Mutations in a minibinder against an alphaproteobacterial GFA family protein

Target sequence: MPYTTSCHCGAVSVEMQRRIKKLTRCNCSICRRYGALWAYQQRKAITVTADKGALTSYSWGKKSIEYYRCTNCGCITHYERTDRRPDGSDMSAVNMCNIIGPESIAAVPIRLLDGAGSWKVLREAAEPDLFASPAEEEPDD

Starting binder, 66 residues: GEEDMHEMMMYVYAEEDELFDDMTPEQEIAFDNMVEEVMLLSGGDFEKFEEIFEEYTAAFIKKYLN

Computed backbone of the complex, before any changes:
């Protein structure tokens, strides 16, 4: 039942243990550039696995958020707050564009969040065509 | 700013996802209204949001999901 995401080269994977009910596409300046599709869960429901040196991050301004990416292939994998809480109640946003077996989330509604303006949801609908699978799984080249 | 909003949305949407199976469509609207109120009261500041969001969420759960 867990979802597995992987950067294109395989050096970074993020697993999510809870069922995803909704996805978010934000049109704010950073999210528009990444083209990311976020799923939000408690950090304790998420497992990040990376080869040594395969993760780096970007932050700006107050540096309160870190956006992680693979150092080899550049895929944006997840974002989290910079400061972790001692009680483990932190949240993470995982980029589901990296999903393995994309048909598993094809029916999940996507909310379009107006981060460029109102910060309200402009519409919400499933986009199954974003998650078409190849006829068979291919190995990485 | 944009940074504070992303911090807030992380908590809002993680909480909404947690509660999703327990909410009717009418209660989803009520949750959205509560979020709008918390955002207004916080003035777009994550530290203020953090102070009040937990209390408002607990009250929402008690009122609607008990």

Helix 1 of the binder lay across a largely hydrophobic patch formed by target Tyr40, Ile65, Tyr79, Met91, Leu113 and Trp119. Its acidic N-terminus met the target loop from Trp60 to Ser64, and its far end met target Arg18, Arg19, Lys21 and Lys22. All structures, and all gains, losses and neutral effects, were computed rather than measured. Each round was compared with the parent sequence, the best design up to that point. Residues not labelled as the target's belong to the binder.

Round 1. Predicted affinity fell with p.Glu3Tyr/p.His6Glu. Glu3 had hydrogen-bonded to the backbone of target Lys62 and Lys63, and His6 to target Tyr67. The mutant could not be placed reliably, so disruption of these bonds was only an inference.

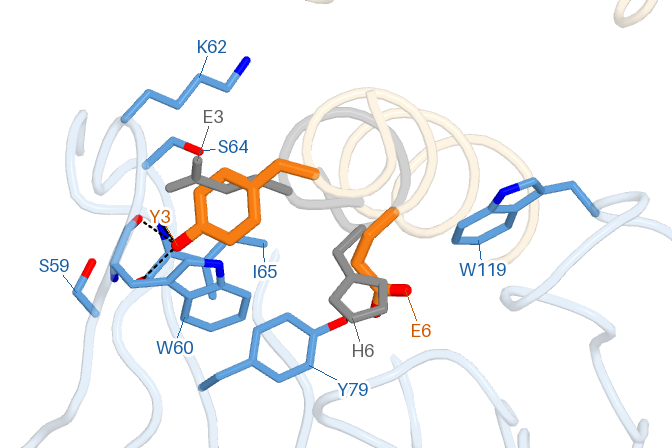
p.Glu3Tyr/p.His6Glu near target Trp60, Lys62 and Tyr79, with old side chains gray, new ones orange and target residues blue. Throughout, dashed lines are the polar contacts of just the one model drawn; the description keeps to bonds found in a majority of the models.

Round 2. The pair p.Glu16Lys/p.Phe20Arg was predicted to be tolerated, and the parent sequence stayed. The salt bridges from Glu16 to target Lys22 and Arg111 disappeared. Arg20 sat near the like charge of target Lys22 but paired with target Glu124, perhaps compensating.

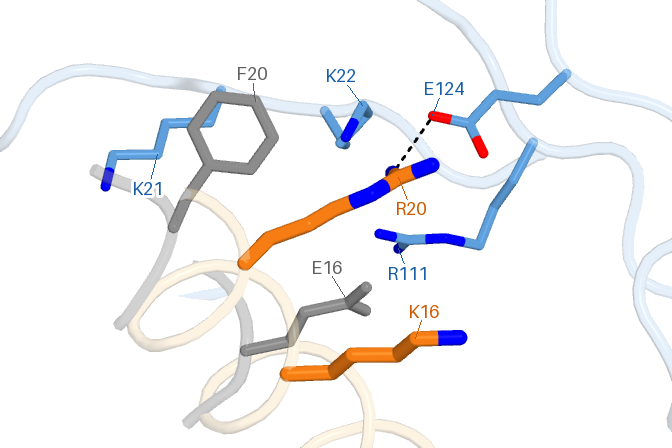
p.Glu16Lys/p.Phe20Arg with target Lys22, Arg111 and Glu124.

Round 3. With p.Glu2Arg/p.Met10Lys/p.Glu36Asp, predicted affinity fell sharply. No dependable binding geometry emerged. Met10 had nestled among target Tyr40, Tyr79 and Met91, where burying a charge would probably be costly, although the other mutations may have contributed.

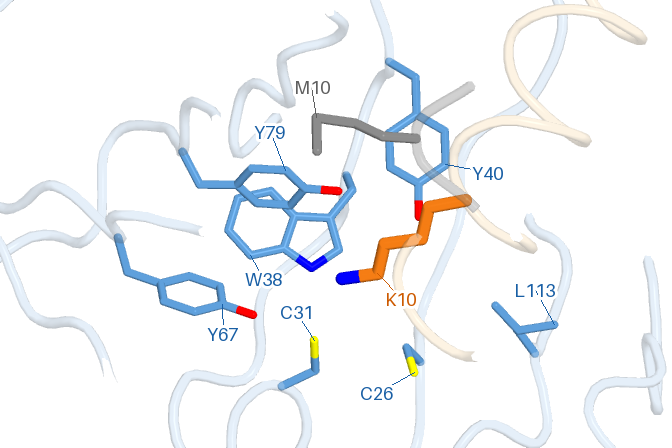
p.Met10Lys with target Trp38, Tyr40 and Tyr79.

Round 4. Predicted affinity was essentially unchanged by p.Glu2Asp/p.Asp17Glu, which was not kept. The shorter Asp2 lost the hydrogen bonds to target Ser29, while the longer Glu17 reached the backbone of target Lys22 as well as target Lys21. Both retained their negative charge.

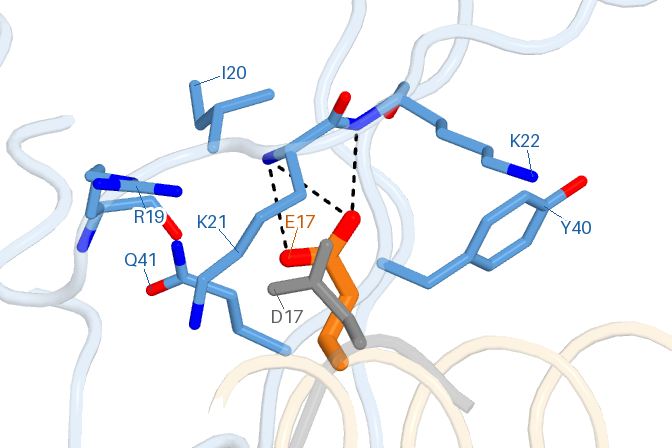
p.Asp17Glu beside target Lys21 and Lys22.

Round 5. Predicted affinity rose with p.His6Gln/p.Glu36Ala, which became the parent sequence. Gln6 preserved the hydrogen bond to target Tyr67 and added one from its backbone to target Tyr79. Ala36, in helix 2, exchanged a salt bridge with target Lys120 for packing against target Trp119 and Lys120. Either mutation could have been responsible.

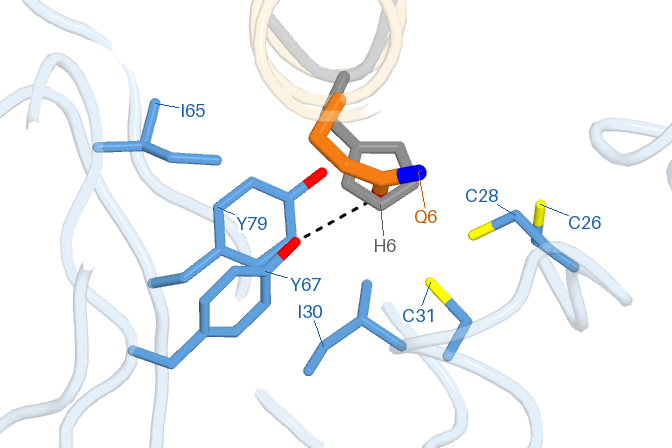
p.His6Gln with target Ile65, Tyr67 and Tyr79.

Round 6. The combination p.Glu3Asp/p.Glu7Arg/p.Met39Pro was predicted to be severely damaging. Asp3 no longer bonded to target Ser64, and Arg7 put a positive charge beside target Arg81, formerly a salt-bridge partner. Pro39 lost contact with target Trp119 and may have distorted helix 2.

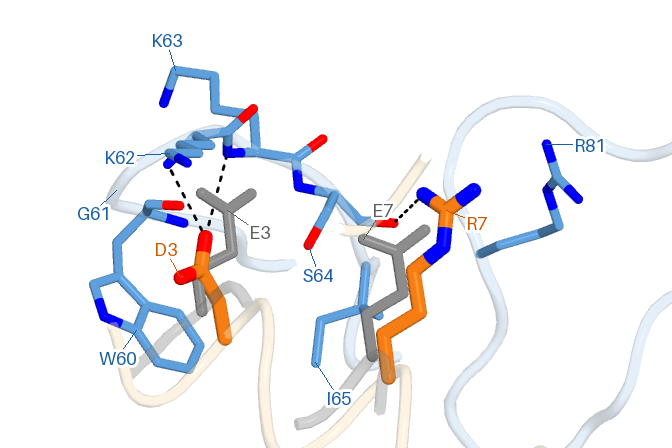
p.Glu3Asp/p.Glu7Arg with target Lys62, Ser64 and Arg81.

Round 7. Predicted affinity was lower for p.Met5Leu/p.Phe20Leu. Leu5 still rested on target Trp119, and Leu20 met target Lys21 and Lys22, so the local contacts did not explain the decline. Elsewhere, Glu2 and Gln6 lost interactions with target Ile30.

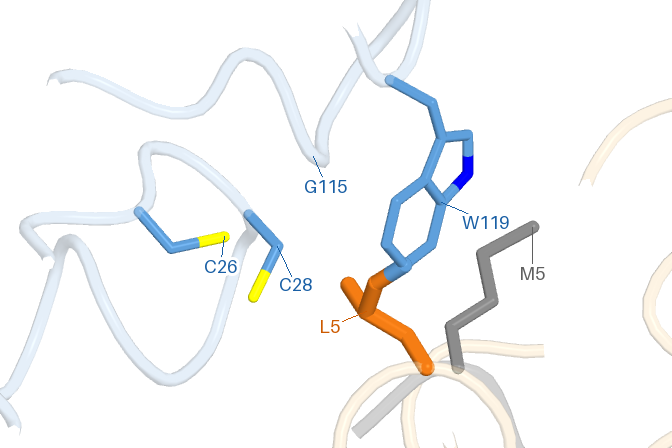
p.Met5Leu near target Gly115 and Trp119.

Round 8. The pair p.Glu7Leu/p.Tyr13Phe was predicted to be advantageous and was carried forward. Leu7 gave up polar bonds to target Ser64 and Arg81 but still lay against both and target Ile65. Phe13 kept target Tyr40, Arg111 and Leu113 as neighbours and added target Val121. Less polar side chains may have been easier to bury here.

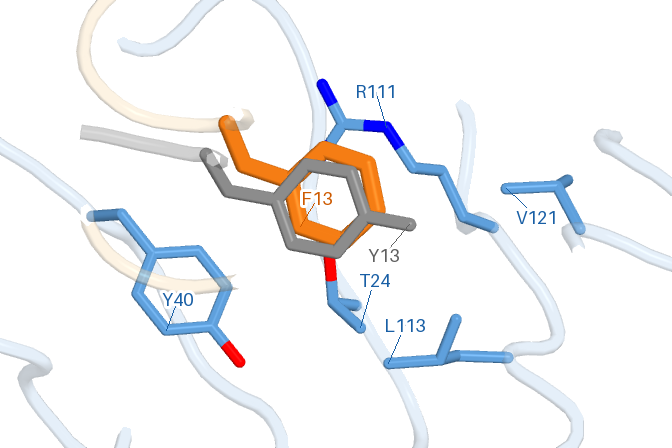
p.Tyr13Phe with target Tyr40, Leu113 and Val121.

Round 9. After p.Asp4Trp/p.Glu18Tyr, predicted affinity was much lower. Salt bridges to target Lys62 and Arg18 were lost. Trp4 found no lasting partner and Tyr18 merely leaned on target Arg18, suggesting that aromatic bulk was a poor substitute for charge pairing.

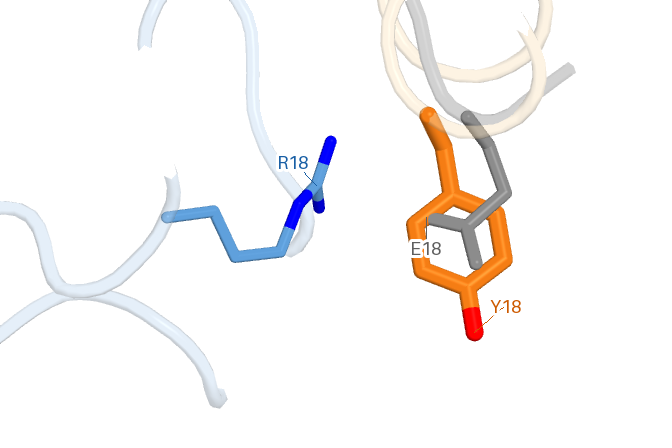
p.Glu18Tyr beside target Arg18.

Round 10. Introducing p.Phe13Trp/p.Glu28Phe lowered predicted affinity. Trp13 retained the contacts of phenylalanine and also reached target Thr24, while Phe28 lost a glancing contact with target Lys22. The contacts offered no clear cause; crowding at position 13 or an exposed ring at 28 was possible.

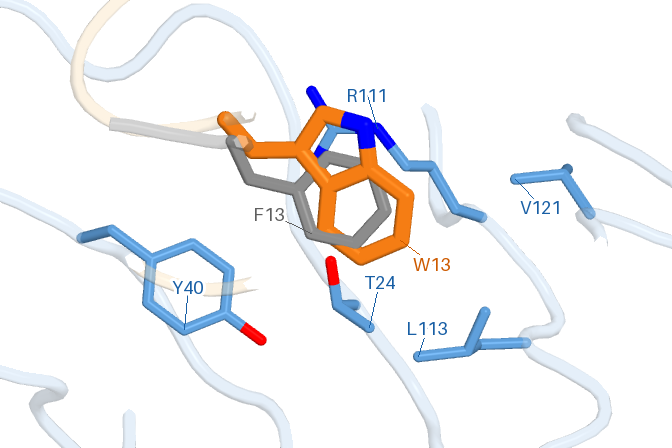
p.Phe13Trp with target Thr24, Tyr40 and Val121.

Round 11. The mutations p.Phe13Gln/p.Phe20Trp were predicted to be damaging. Gln13 hydrogen-bonded to target Lys22 but withdrew from target Arg111, Leu113 and Val121. Trp20 extended to target Arg111, apparently without making up for the lost nonpolar packing.

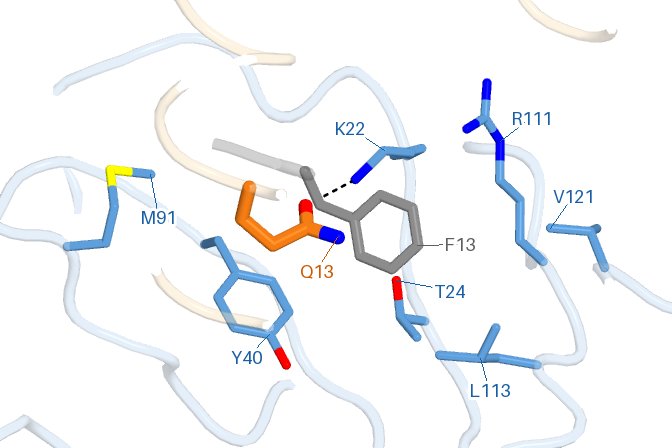
p.Phe13Gln with target Lys22, Tyr40 and Leu113.

Round 12. Predicted affinity was higher with p.Ala14Gly/p.Glu15Leu/p.Tyr56Arg, and all three entered the parent sequence. Gly14 only grazed target Tyr40 and Met91, against which alanine had packed. Leu15 brushed target Met91, and position 56 remained outside the interface. These sparse contacts did not account for the gain.

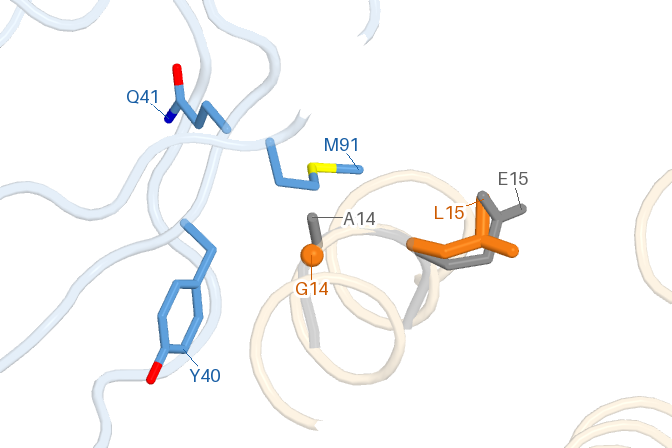
p.Ala14Gly/p.Glu15Leu near target Tyr40, Gln41 and Met91.

Round 13. With p.Phe20Leu/p.Val35Ala, predicted affinity rose, and both were retained. Leu20 touched target Lys21 as phenylalanine had, and position 35 made no persistent contact before or after, leaving the cause unclear. The contrast with round 7 suggested that the accompanying mutation or the background mattered.

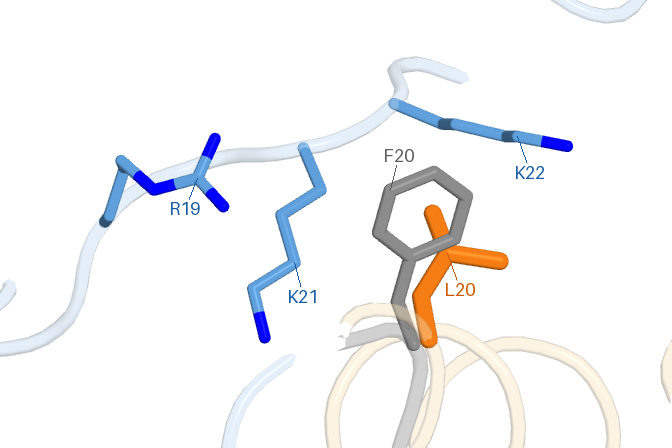
p.Phe20Leu with target Arg19, Lys21 and Lys22.

Round 14. The pair p.Phe13Leu/p.Glu28Gln was predicted to be neutral and was not adopted. Leu13 held target Tyr40 and Arg111 but not target Leu113 or Val121, and position 28 stayed out of contact. An aromatic ring at 13 therefore seemed dispensable if the side chain remained hydrophobic.

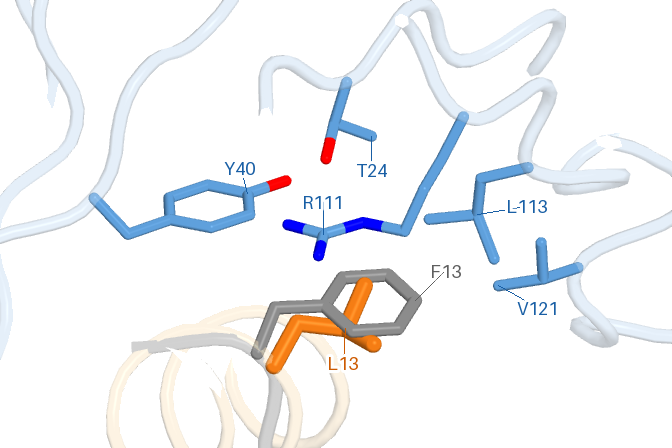
p.Phe13Leu with target Tyr40, Arg111 and Leu113.

Round 15. Predicted affinity fell steeply with p.Glu2Ile/p.Glu3Phe/p.Glu18Asn. The glutamates had engaged target Ser29, the target loop around Lys62, and target Arg18, respectively. The mutant's placement was uncertain, plausibly because polar anchors had been removed at both ends of the interface.

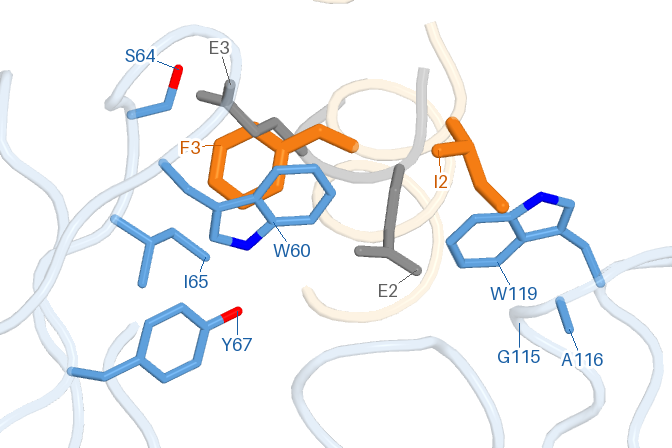
p.Glu2Ile/p.Glu3Phe with target Trp60, Ser64 and Trp119.

Round 16. For p.Glu3Val/p.Met5Ile/p.Gln6Tyr, predicted affinity was far lower. Val3 made none of the former hydrogen bonds to the target loop, while Ile5 remained on target Trp119. The bulkier Tyr6 bonded to target Trp38 instead of target Tyr67, and Glu2 lost target Cys28 and Ser29, suggesting a displaced N-terminus.

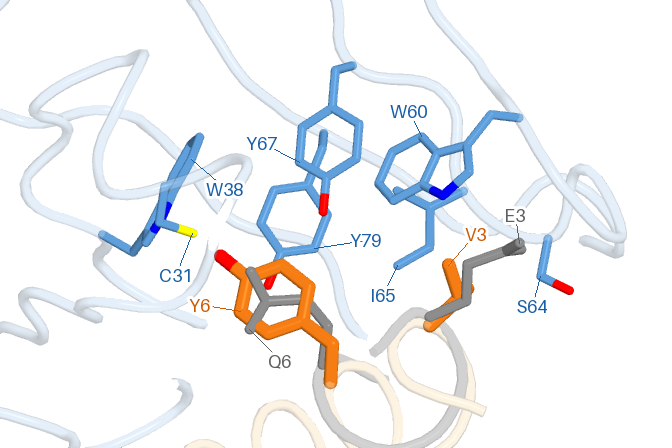
p.Glu3Val/p.Gln6Tyr with target Trp38, Trp60 and Tyr67.

Round 17. The combination p.Glu3Tyr/p.Phe13His was predicted to be damaging. Tyr3 kept a hydrogen bond to the backbone of target Lys62 but lost those to target Lys63 and Ser64. His13 had the same partners as the tolerated Leu13, which pointed to the loop bonds or histidine's polarity as the cause.

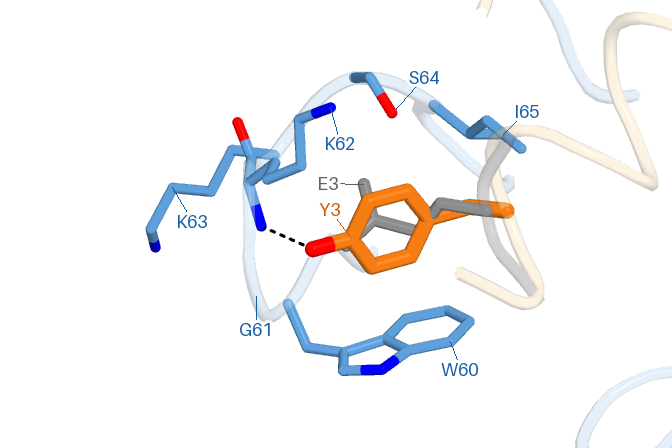
p.Glu3Tyr beside target Trp60, Lys62, Lys63 and Ser64.

Round 18. Predicted affinity fell with p.Leu20Gln/p.Glu28Asp. Gln20 still lay against target Lys21, and Asp28 made only a faint new contact with target Lys22. Glu18 lost its salt bridge to target Arg18, but other bridges formed, so the explanation remained uncertain.

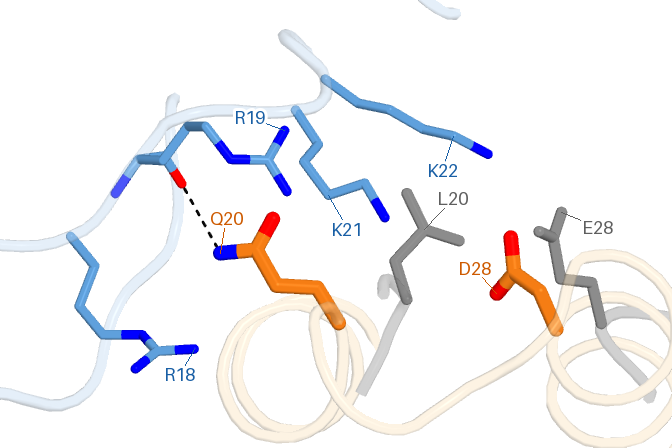
p.Leu20Gln/p.Glu28Asp with target Arg18, Lys21 and Lys22.

The best design was that of round 13, with a predicted affinity far higher than at the start and a confidently modelled interface. It carried p.His6Gln/p.Glu7Leu/p.Tyr13Phe/p.Ala14Gly/p.Glu15Leu/p.Phe20Leu/p.Val35Ala/p.Glu36Ala/p.Tyr56Arg.

Final binder: GEEDMQLMMMYVFGLEDELLDDMTPEQEIAFDNMAAEVMLLSGGDFEKFEEIFEERTAAFIKKYLN

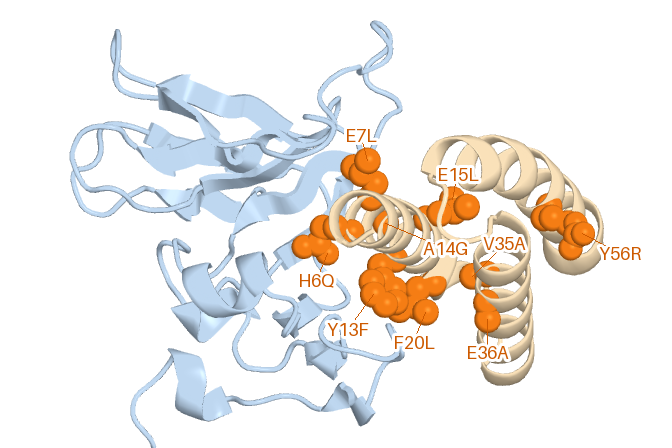
The final complex, with the target pale blue, the binder pale orange and side chains that differ from the start as orange spheres.

The predictions favored an interface carried by helix 1, with a hydrophobic middle and acidic ends. Because mutations always came in groups, the preferences at single positions were inferences. At the N-terminus, the favored residues were glutamate at 3 to hydrogen-bond with the target loop, acids at 2 and 4, and glutamine at 6 facing target Tyr67. In the middle, they were Met5 and Met9 (the latter never varied) on target Trp119, Leu7 on target Ile65 and Arg81, and Met10 among target Tyr40, Tyr79 and Met91. Position 13 suited phenylalanine or leucine, and the unchanged Tyr11 bonded to target Arg81 and Asp90. At the far end, Asp17, Glu18 and Asp21 paired with target Arg111, Arg18, Arg19 and Lys21.

The predictions disfavored designs that replaced Glu3 or Glu18, placed glutamate or tyrosine at 6, introduced positive charge at 7 or 10, put tryptophan, glutamine or histidine at 13, or set a proline within helix 2.